# Fitting an antibody Fv to human Enkurin

An isoleucine closes the target sequence, ending a loop that lies beside a largely helical binding site. The target is the Enkurin domain of human Enkurin, and the binder is an antibody Fv. Every structure and binding outcome here comes from computation, not measurement.

Target sequence: KRNEEIKKAQEDYDRYIQENLKKAAMKRLSDEEREAVLQGLKKNWEEVHKEFQSLSVFIDSIPKKIRKQRLEEEMKQLEHDIGIIEKHKIIYI

Starting Fv: VH: QVQLVQSGAEVKKPGASVKVSCKASGYTSHLYVFHWVRQAPGQGLEWMGYILPLVGLTKYNEKFRGKATMTSDTSASTAYMELSSLRSDDTAVYYCARRTINEFALAYWGQGTTVTVSS VL: DIVMTQSPSTLSASVGDRVTITCKASQDISDDLAWYQQKPGKAPKLLISDASTLQSGVPSRFSGSGSGTEFTLTISSLQPDDFATYFCQQYYSYPYTFGQGTKLEIK

Predicted structure:
């Protein structure tokens, strides 16, 4: 019982060390860089949203349907990325 | 499915420059960098550096600093690499590549851009 | 820079053979090692990440092992589609570096 607890604690510590060594070897956004990325994402979202809002309520051609679909997909992508930045303090690129 | 589409092959004379592009088709994330990797004819692979297109954040392999300049289009997921003062030993295939969200290995590769430098 | 050394440089083998390719790192890279397959005129294809994690769509005859400084790629029963050049690559620290490659040829 005590031996199993010691073994598990050692395994948990080894995993923690390995995770930190791996993360230190990769580009981690600084707080300043993270904020710049977030603002860039929001600006791009606003630009796409503005273009989306300018579309006719009546979509009556294949090119218009394709453009609307592209803009919707682009906004979803940007919203997903914004969510990742806002949810997580540490971001590896 | 992410696809990386690169610009077409280039033939250049010594002293010229060339600009290669890489665009993610169907790509959904702006958070991951584009890596550039070169392969000279019959040779292995060399990592040249990366760029994060959204903000233009770069890192260069020092071997290629001064030869390569990486830039990006901040409103699209397009990365560029310009090679300057071309010499015959710059003849190579230049790839862009990206990681997956779950790991750092390079899972996505562009088709490669052949740059040929000849007199 | 971390030097990645592959052996052998060329390997001749027959369909059905078990082959092993070795990659040595000049320093401890933990398990931050990938294996790629490359056919002529094509981009590299990721086979294995983190030394041993098989990528989706890669046949189970491919396996990777190792940690620290020594790593192996094993093909348990060679198929015609497996004749290609194989590269290891470390992503432990910048600059990322590749092994010089191992060309697997038909005997």
């Amino acid at each position: 019982k005590r031996n199993e607890e010691i073994k598990k604690a050692q395994e948990d510590y080894d995993r923690y060390i390995q995770e930190n060594l791996k993360k230190a070897a990769m580009k981690r956004l600084s707080d300043e860089e993270r904020e710049a990325v977030l603002q860039g994402l929001k600006k791009n979202w606003e630009e796409v949203h503005k273009e989306f809002q300018s579309l006719s309520v009546f979509i009556d051609s294949i090119p218009k349907k394709i453009r609307k679909q592209r803009l919707e997909e682009e906004m979803k992508q940007l919203e997903h990325d914004i969510g990742i930045i806002e949810k997580h303090k540490i971001i590896y690129i | 499915q992410v696809q990386l589409v690169q610009s077409g092959a280039e033939v250049k004379k010594p002293g010229a420059s060339v600009k290669v592009s890489c665009k993610a088709s169907g790509y959904t994330s702006h958070l991951y960098v584009f890596h550039w990797v070169r392969q000279a004819p019959g040779q292995g692979l060399e990592w040249m550096g990366y760029i994060l297109p959204l903000v233009g954040l770069t890192k260069y392999n020092e071997k290629f600093r001064g030869k390569a300049t990486m830039t990006s289009d901040t409103s699209a997921s397009t990365a560029y690499m310009e090679l300057s003062s071309l010499r015959s030993d710059d003849t190579a295939v230049y790839y862009c590549a990206r990681r997956t969200i779950n790991e750092f290995a390079l899972a996505y590769w562009g088709q490669g851009t052949t740059v040929t430098v000849s007199s | 820079d971390i030097v990645m050394t592959q052996s052998p440089s060329t390997l001749s083998a027959s369909v059905g053979d078990r082959v092993t390719i070795t990659c040595k790192a000049s320093q401890d890279i933990s398990d931050d090692l990938a294996w790629y397959q490359q056919k002529p005129g094509k981009a590299p294809k990721l086979l294995i990440s983190d030394a041993s994690t098989l990528q989706s769509g890669v046949p189970s005859r491919f396996s990777g092992s190792g940690s620290g400084t020594e790593f192996t790629l094993t093909i348990s029963s060679l198929q015609p589609d497996d004749f290609a050049t194989y590269f290891c690559q470390q992503y432990y620290s910048y600059p990322y570096t590749f092994g010089q490659g191992t060309k697997l040829e038909i005997k």

Numbering is sequential along each chain, with no antibody scheme applied. Binder residues carry HC (heavy chain) or LC (light chain), and all others belong to the target.

At the start, that terminal isoleucine, Ile93, meets HC Val33 and HC Arg99. CDR-H1 lies around Asp81 and Leu41, while CDR-H2 covers the helix around Val37. Each step mutates the baseline, the best design so far.

## HC F104Y + LC S93W

What comes of an added hydroxyl in CDR-H3 and a large ring in CDR-L3? With HC F104Y + LC S93W, predicted affinity holds about level, and the baseline stays. HC Phe104 rests against target Tyr92, whereas LC Ser93 has no consistent partner. The mutant cannot be placed reliably, so contacts do not explain the tie.

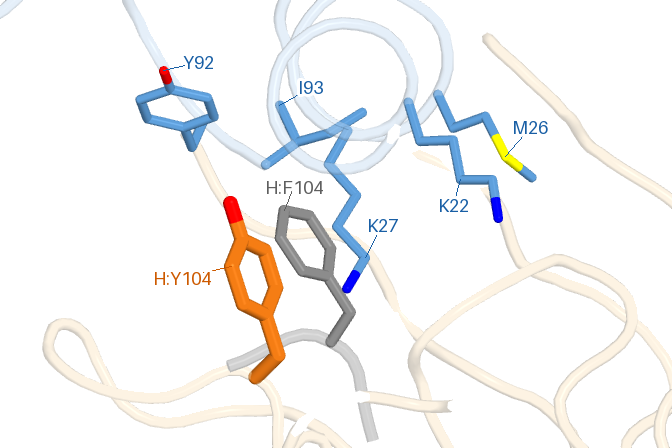
HC F104Y is shown with the old side chain gray, the new one orange, and target residues including Lys27, Tyr92 and Ile93 blue. In every panel, a dashed line is a polar contact in that particular model; the discussion ignores those that don't recur across predictions.

## HC R99I + HC A105P

How does CDR-H3 respond to losing a charge and gaining a proline? Predicted affinity rises with HC R99I + HC A105P, which becomes the baseline.

HC Arg99 hydrogen-bonds to the backbone of target Tyr92 and touches Ile93. HC Ile99 makes no lasting contact, nor does HC position 105 in either form. The pose shifts, however, and HC Asn102 now bonds to the Tyr92 backbone through its own backbone and side chain. HC Leu31 replaces HC His30 against Leu41, and HC Thr74 loses its bond to Asn44. The benefit may come from reshaping the loop, though neither mutation can be credited alone.

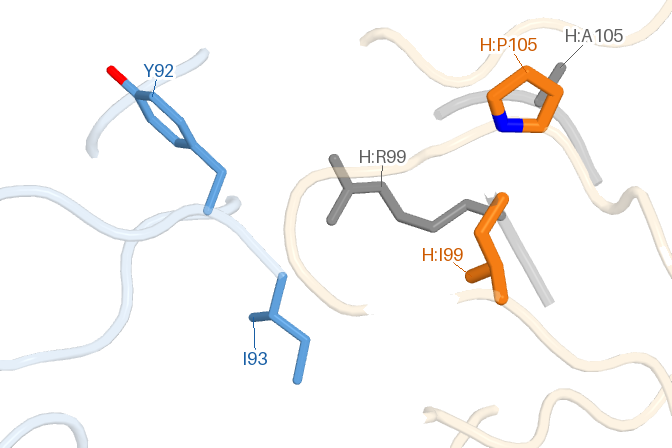
HC R99I + HC A105P appears with target Tyr92 and Ile93.

## HC L31V + HC N102I

Do beta-branched side chains suit these positions? HC L31V + HC N102I is a far poorer predicted binder, with no dependable pose. In the baseline, HC Leu31 reaches Leu41, Asp81 and Ile85, and HC Asn102 holds the target's Tyr92 backbone. Valine may be too short, or isoleucine may hinder the backbone pairing.

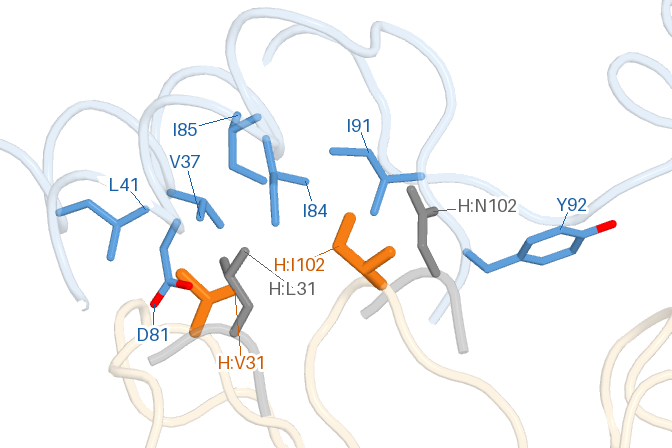
HC L31V + HC N102I is drawn with target Leu41, Asp81, Ile85, Ile91 and Tyr92.

## HC N102L

What about leucine in place of that asparagine? HC N102L leaves predicted affinity essentially unchanged and is not kept. The backbone pairing with target Tyr92 survives, while the side-chain hydrogen bond gives way to packing against His88 and Ile91. Nonpolar contact plausibly offsets the lost bond, although contacts also change elsewhere.

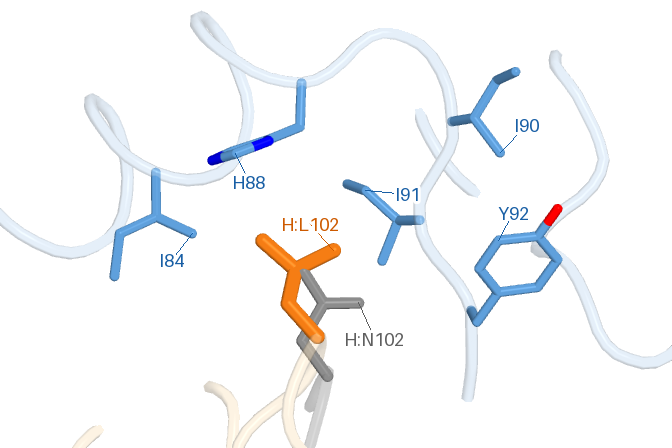
HC N102L is shown near target His88, Ile91 and Tyr92.

## LC Y92D

What does an acid do beside the target's Lys27? With LC Y92D, predicted affinity falls. LC Tyr92 only grazes Asn20 and Lys27, whereas the aspartate forms a salt bridge with Lys27 and backbone hydrogen bonds with Lys27 and Arg28. Despite further gains in CDR-H1, HC Leu52 leaves Ile93, HC Val55 leaves Ala36 and HC Phe104 leaves Lys27. That lost packing may outweigh the new polar contacts.

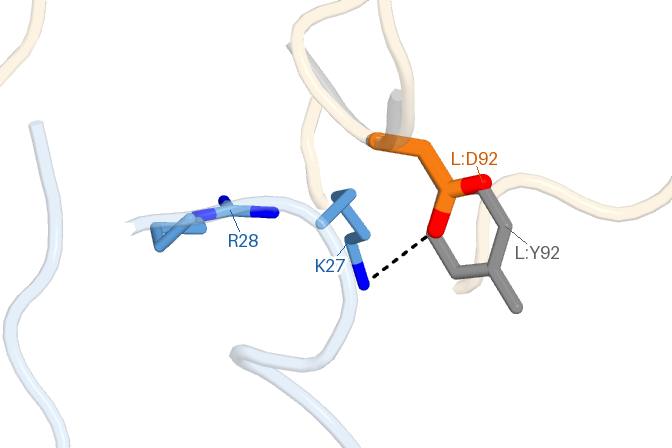
LC Y92D appears with target Lys27 and Arg28, the old binder laid onto the new pose.

## HC Y50I + HC L57N

Can CDR-H2 trade a ring for isoleucine and a leucine for an amide? Predicted affinity falls sharply with HC Y50I + HC L57N. In the baseline, HC Tyr50 touches Ile93 and HC Leu57 lies along Glu33. Either contact could suffer, but the mutant's pose is too uncertain to tell.

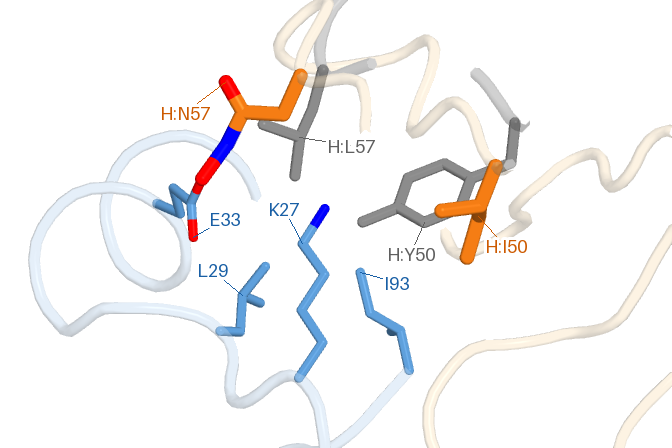
HC Y50I + HC L57N is drawn with target Lys27, Leu29, Glu33 and Ile93.

## LC Y94T

Can a smaller hydroxyl-bearing residue stand in for tyrosine? LC Y94T makes a much poorer predicted binder. LC Tyr94 leans on Lys27 and hydrogen-bonds to the Ile93 backbone. Threonine keeps neither contact, probably for lack of reach. The pose shifts, giving CDR-H1 new contacts but separating HC Tyr50 and HC Leu52 from Ile93.

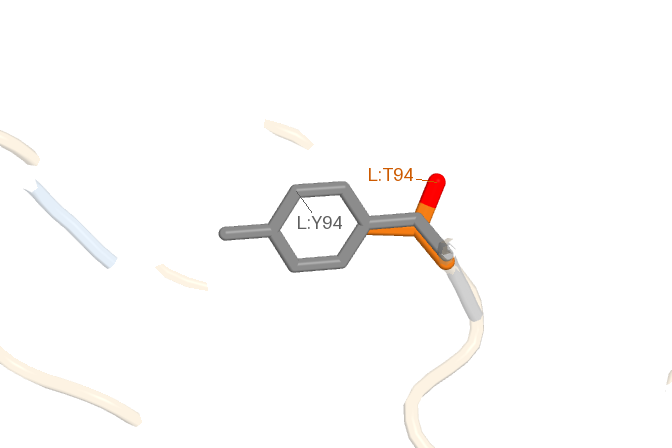
LC Y94T is shown with the old binder laid onto the new pose and no target residue close enough to draw.

## HC H30N + HC Y50I

What if the CDR-H2 isoleucine is paired with an asparagine in CDR-H1? Predicted affinity falls with HC H30N + HC Y50I. HC Asn30 keeps the histidine's contacts with Leu78 and Asp81, adding packing against Leu41 and a side-chain bond to Asp81. HC Ile50, though, only brushes Ile93, which also loses HC Val33 and HC Leu52. Looser packing there is a plausible cause, although the mutations are not separated.

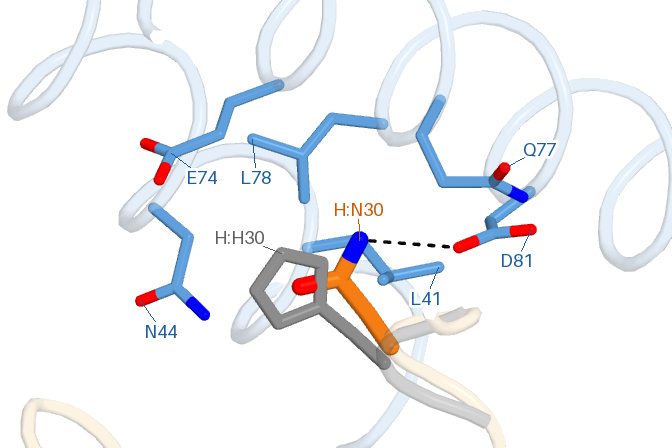
HC H30N appears among target residues including Leu41, Leu78 and Asp81.

## HC N102G + LC Y94R

How do glycine and arginine fare beside the target's terminal loop? HC N102G + LC Y94R is a far poorer predicted binder and yields no trustworthy pose. The original residues bond to the backbone of target Tyr92 and Ile93. Glycine may loosen CDR-H3, while arginine would bring positive charge close to Lys27.

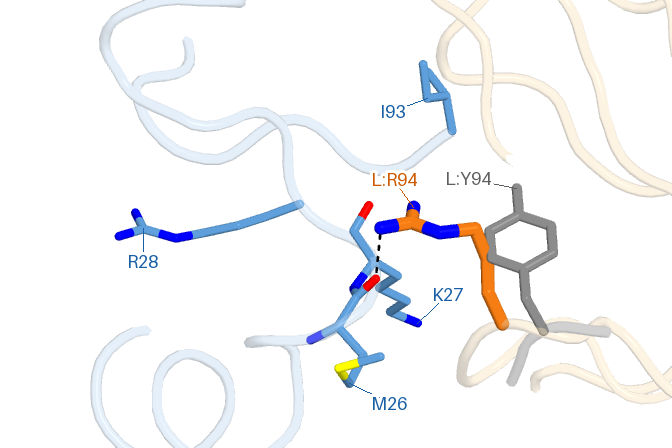
LC Y94R is drawn with target Met26, Lys27, Arg28 and Ile93.

## HC S29Y + HC F104L

What happens when CDR-H1 gains a ring and CDR-H3 gives one up? Predicted affinity falls steeply with HC S29Y + HC F104L. In the baseline, HC Ser29 hydrogen-bonds to Asp81, and HC Phe104 touches target Lys27, Tyr92 and Ile93. Crowding near Asp81 and lost aromatic packing are both possible, but there is no reliable pose to check.

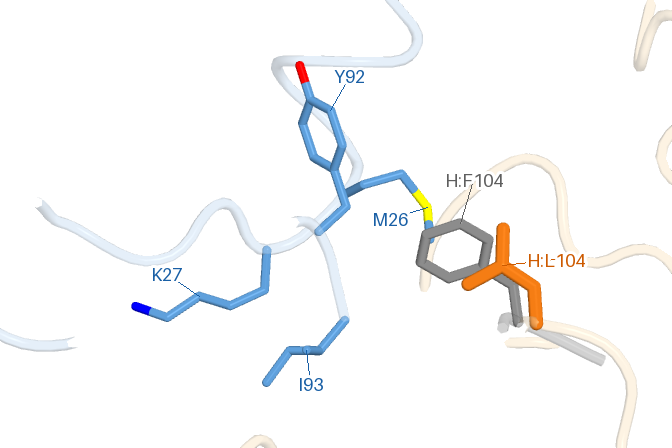
HC F104L is shown with target Met26, Lys27, Tyr92 and Ile93.

## HC V55I

Does one extra carbon matter against a helix? HC V55I is a better predicted binder and becomes the baseline. Isoleucine meets Ala36 and Val37 just as valine does. The unchanged partners leave the gain unexplained, though a snugger nonpolar fit is plausible.

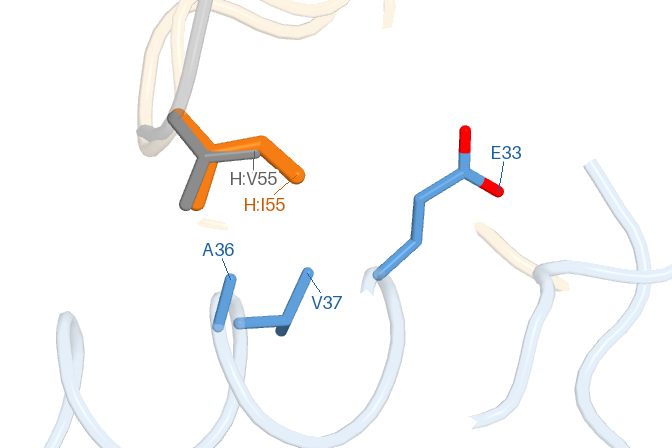
HC V55I appears beside target Glu33, Ala36 and Val37.

## HC L31Y + HC F104W

How does the interface take to larger aromatics? With HC L31Y + HC F104W, predicted affinity falls a long way, and the pose is unresolved. HC Leu31 already fits among Leu41, Asp81 and Ile85, and HC Phe104 against target Lys27 and Tyr92. One or both sites may lack room.

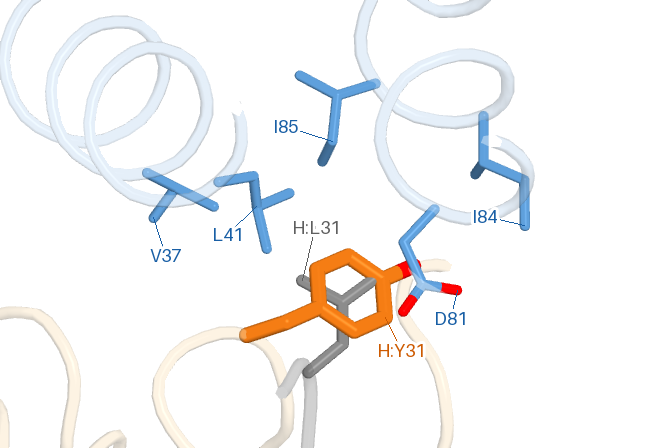
HC L31Y is drawn with target Val37, Leu41, Asp81, Ile84 and Ile85.

## HC I101L + LC D32E

What follows from moving a branch and lengthening an acid? Predicted affinity rises with HC I101L + LC D32E, and both mutations join the baseline.

HC Leu101 keeps the isoleucine's contacts with Leu29, Ile91 and Ile93 and also reaches Val37. LC Glu32 forms a salt bridge with Lys27, where the shorter aspartate has no regular partner. Meanwhile, HC His30 exchanges its backbone bond to Asp81 for contact with Asn44. Better reach at either mutated position could account for the gain.

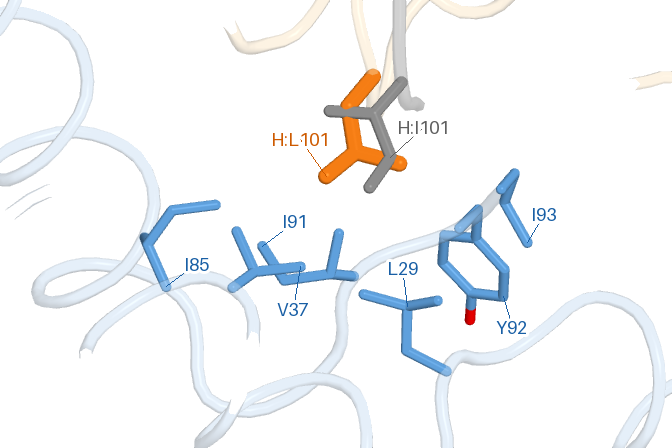
HC I101L is shown among target residues including Leu29, Val37, Ile91 and Ile93.

## HC K59M

Does it matter if a lysine with no stable target contact becomes neutral? HC K59M is a poorer predicted binder. Methionine finds no steady partner either. Among scattered gains and losses, HC Leu101 parts from Leu29, but the contacts offer no direct explanation.

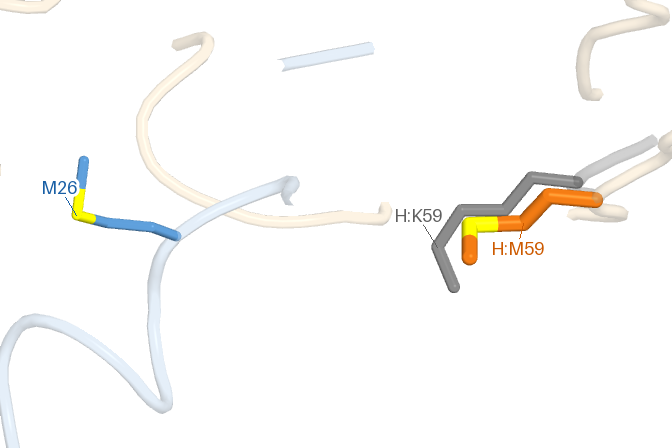
HC K59M appears with target Met26.

## HC Y50L

Can leucine do the tyrosine's job against Ile93? Predicted affinity falls with HC Y50L. Leucine still touches Ile93, and new hydrogen bonds appear elsewhere, but HC Leu101 loses Leu29 and HC Asn102 loses Ile91. The ring may help to organize the surrounding packing.

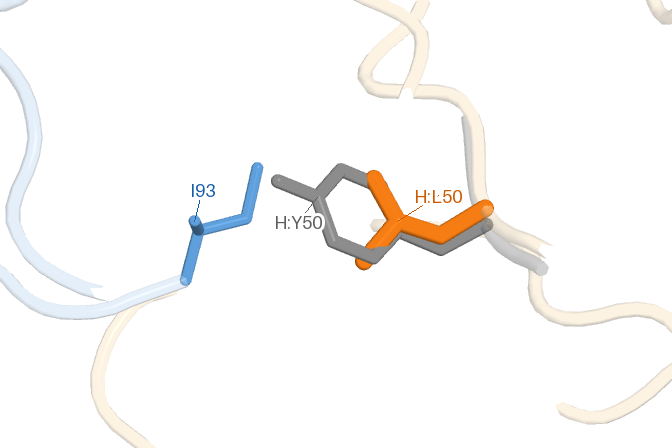
HC Y50L is drawn beside target Ile93.

## HC N102G + LC Y92D

How does glycine in CDR-H3 combine with aspartate in CDR-L3? HC N102G + LC Y92D is a much poorer predicted binder, with no convincing pose. Glycine removes a side chain that touches Ile91 and bonds to the target's Tyr92 backbone, while LC Tyr92 only skims Asn20 and Lys27. The aspartate alone is unfavorable on an earlier baseline, so both mutations may contribute.

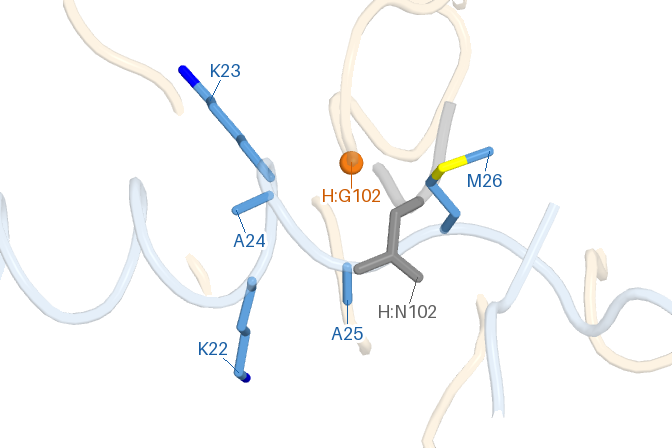
HC N102G appears with target Lys22 through Met26, the old binder laid onto the new pose.

## The design with HC V55I + HC R99I + HC I101L + HC A105P + LC D32E

These mutations give the best design overall. It is a far better predicted binder than the starting Fv, and its interface is modelled with moderate confidence.

Final Fv: VH: QVQLVQSGAEVKKPGASVKVSCKASGYTSHLYVFHWVRQAPGQGLEWMGYILPLIGLTKYNEKFRGKATMTSDTSASTAYMELSSLRSDDTAVYYCARITLNEFPLAYWGQGTTVTVSS VL: DIVMTQSPSTLSASVGDRVTITCKASQDISDELAWYQQKPGKAPKLLISDASTLQSGVPSRFSGSGSGTEFTLTISSLQPDDFATYFCQQYYSYPYTFGQGTKLEIK

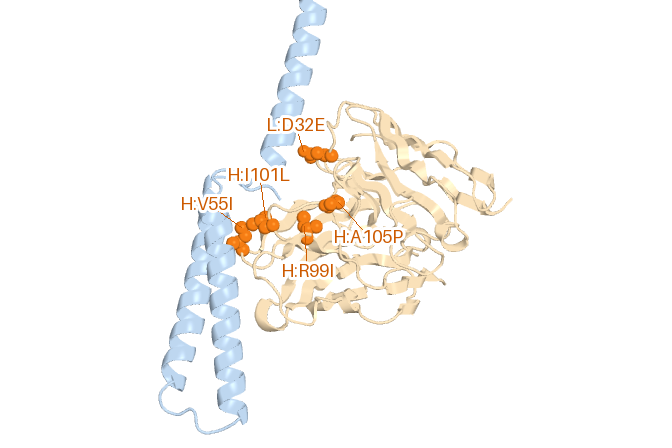
The whole final complex shows the target pale blue, the binder pale orange, and side chains that differ from the start as orange spheres.

## What Enkurin asks of a binder

The predictions favor enclosing Ile93 with nonpolar and aromatic side chains: HC Val33, HC Tyr50, HC Leu52, HC Leu101 and LC Tyr94. They also favor hydrogen bonds to the terminal loop's backbone from LC Tyr94 and HC position 102, where asparagine and leucine do about equally well. HC Phe104 lies against target Tyr92 and Lys27, with LC Glu32 supplying the lysine's counter-charge. The pair HC Ile99 and HC Pro105 appears to help indirectly.

Along the helices, the favored design places aliphatic side chains at HC positions 31, 54, 55 and 57, HC His30 against Leu78, and the small, polar HC Ser29 beside Asp81.

The predictions argue against replacing HC Tyr50, LC Tyr94 or HC Lys59, and against an aspartate at LC position 92, whose salt bridge comes with lost packing. Resizing HC Leu31, putting leucine or tryptophan at HC position 104, and placing glycine at HC position 102 also look risky, although that evidence comes only from paired mutations.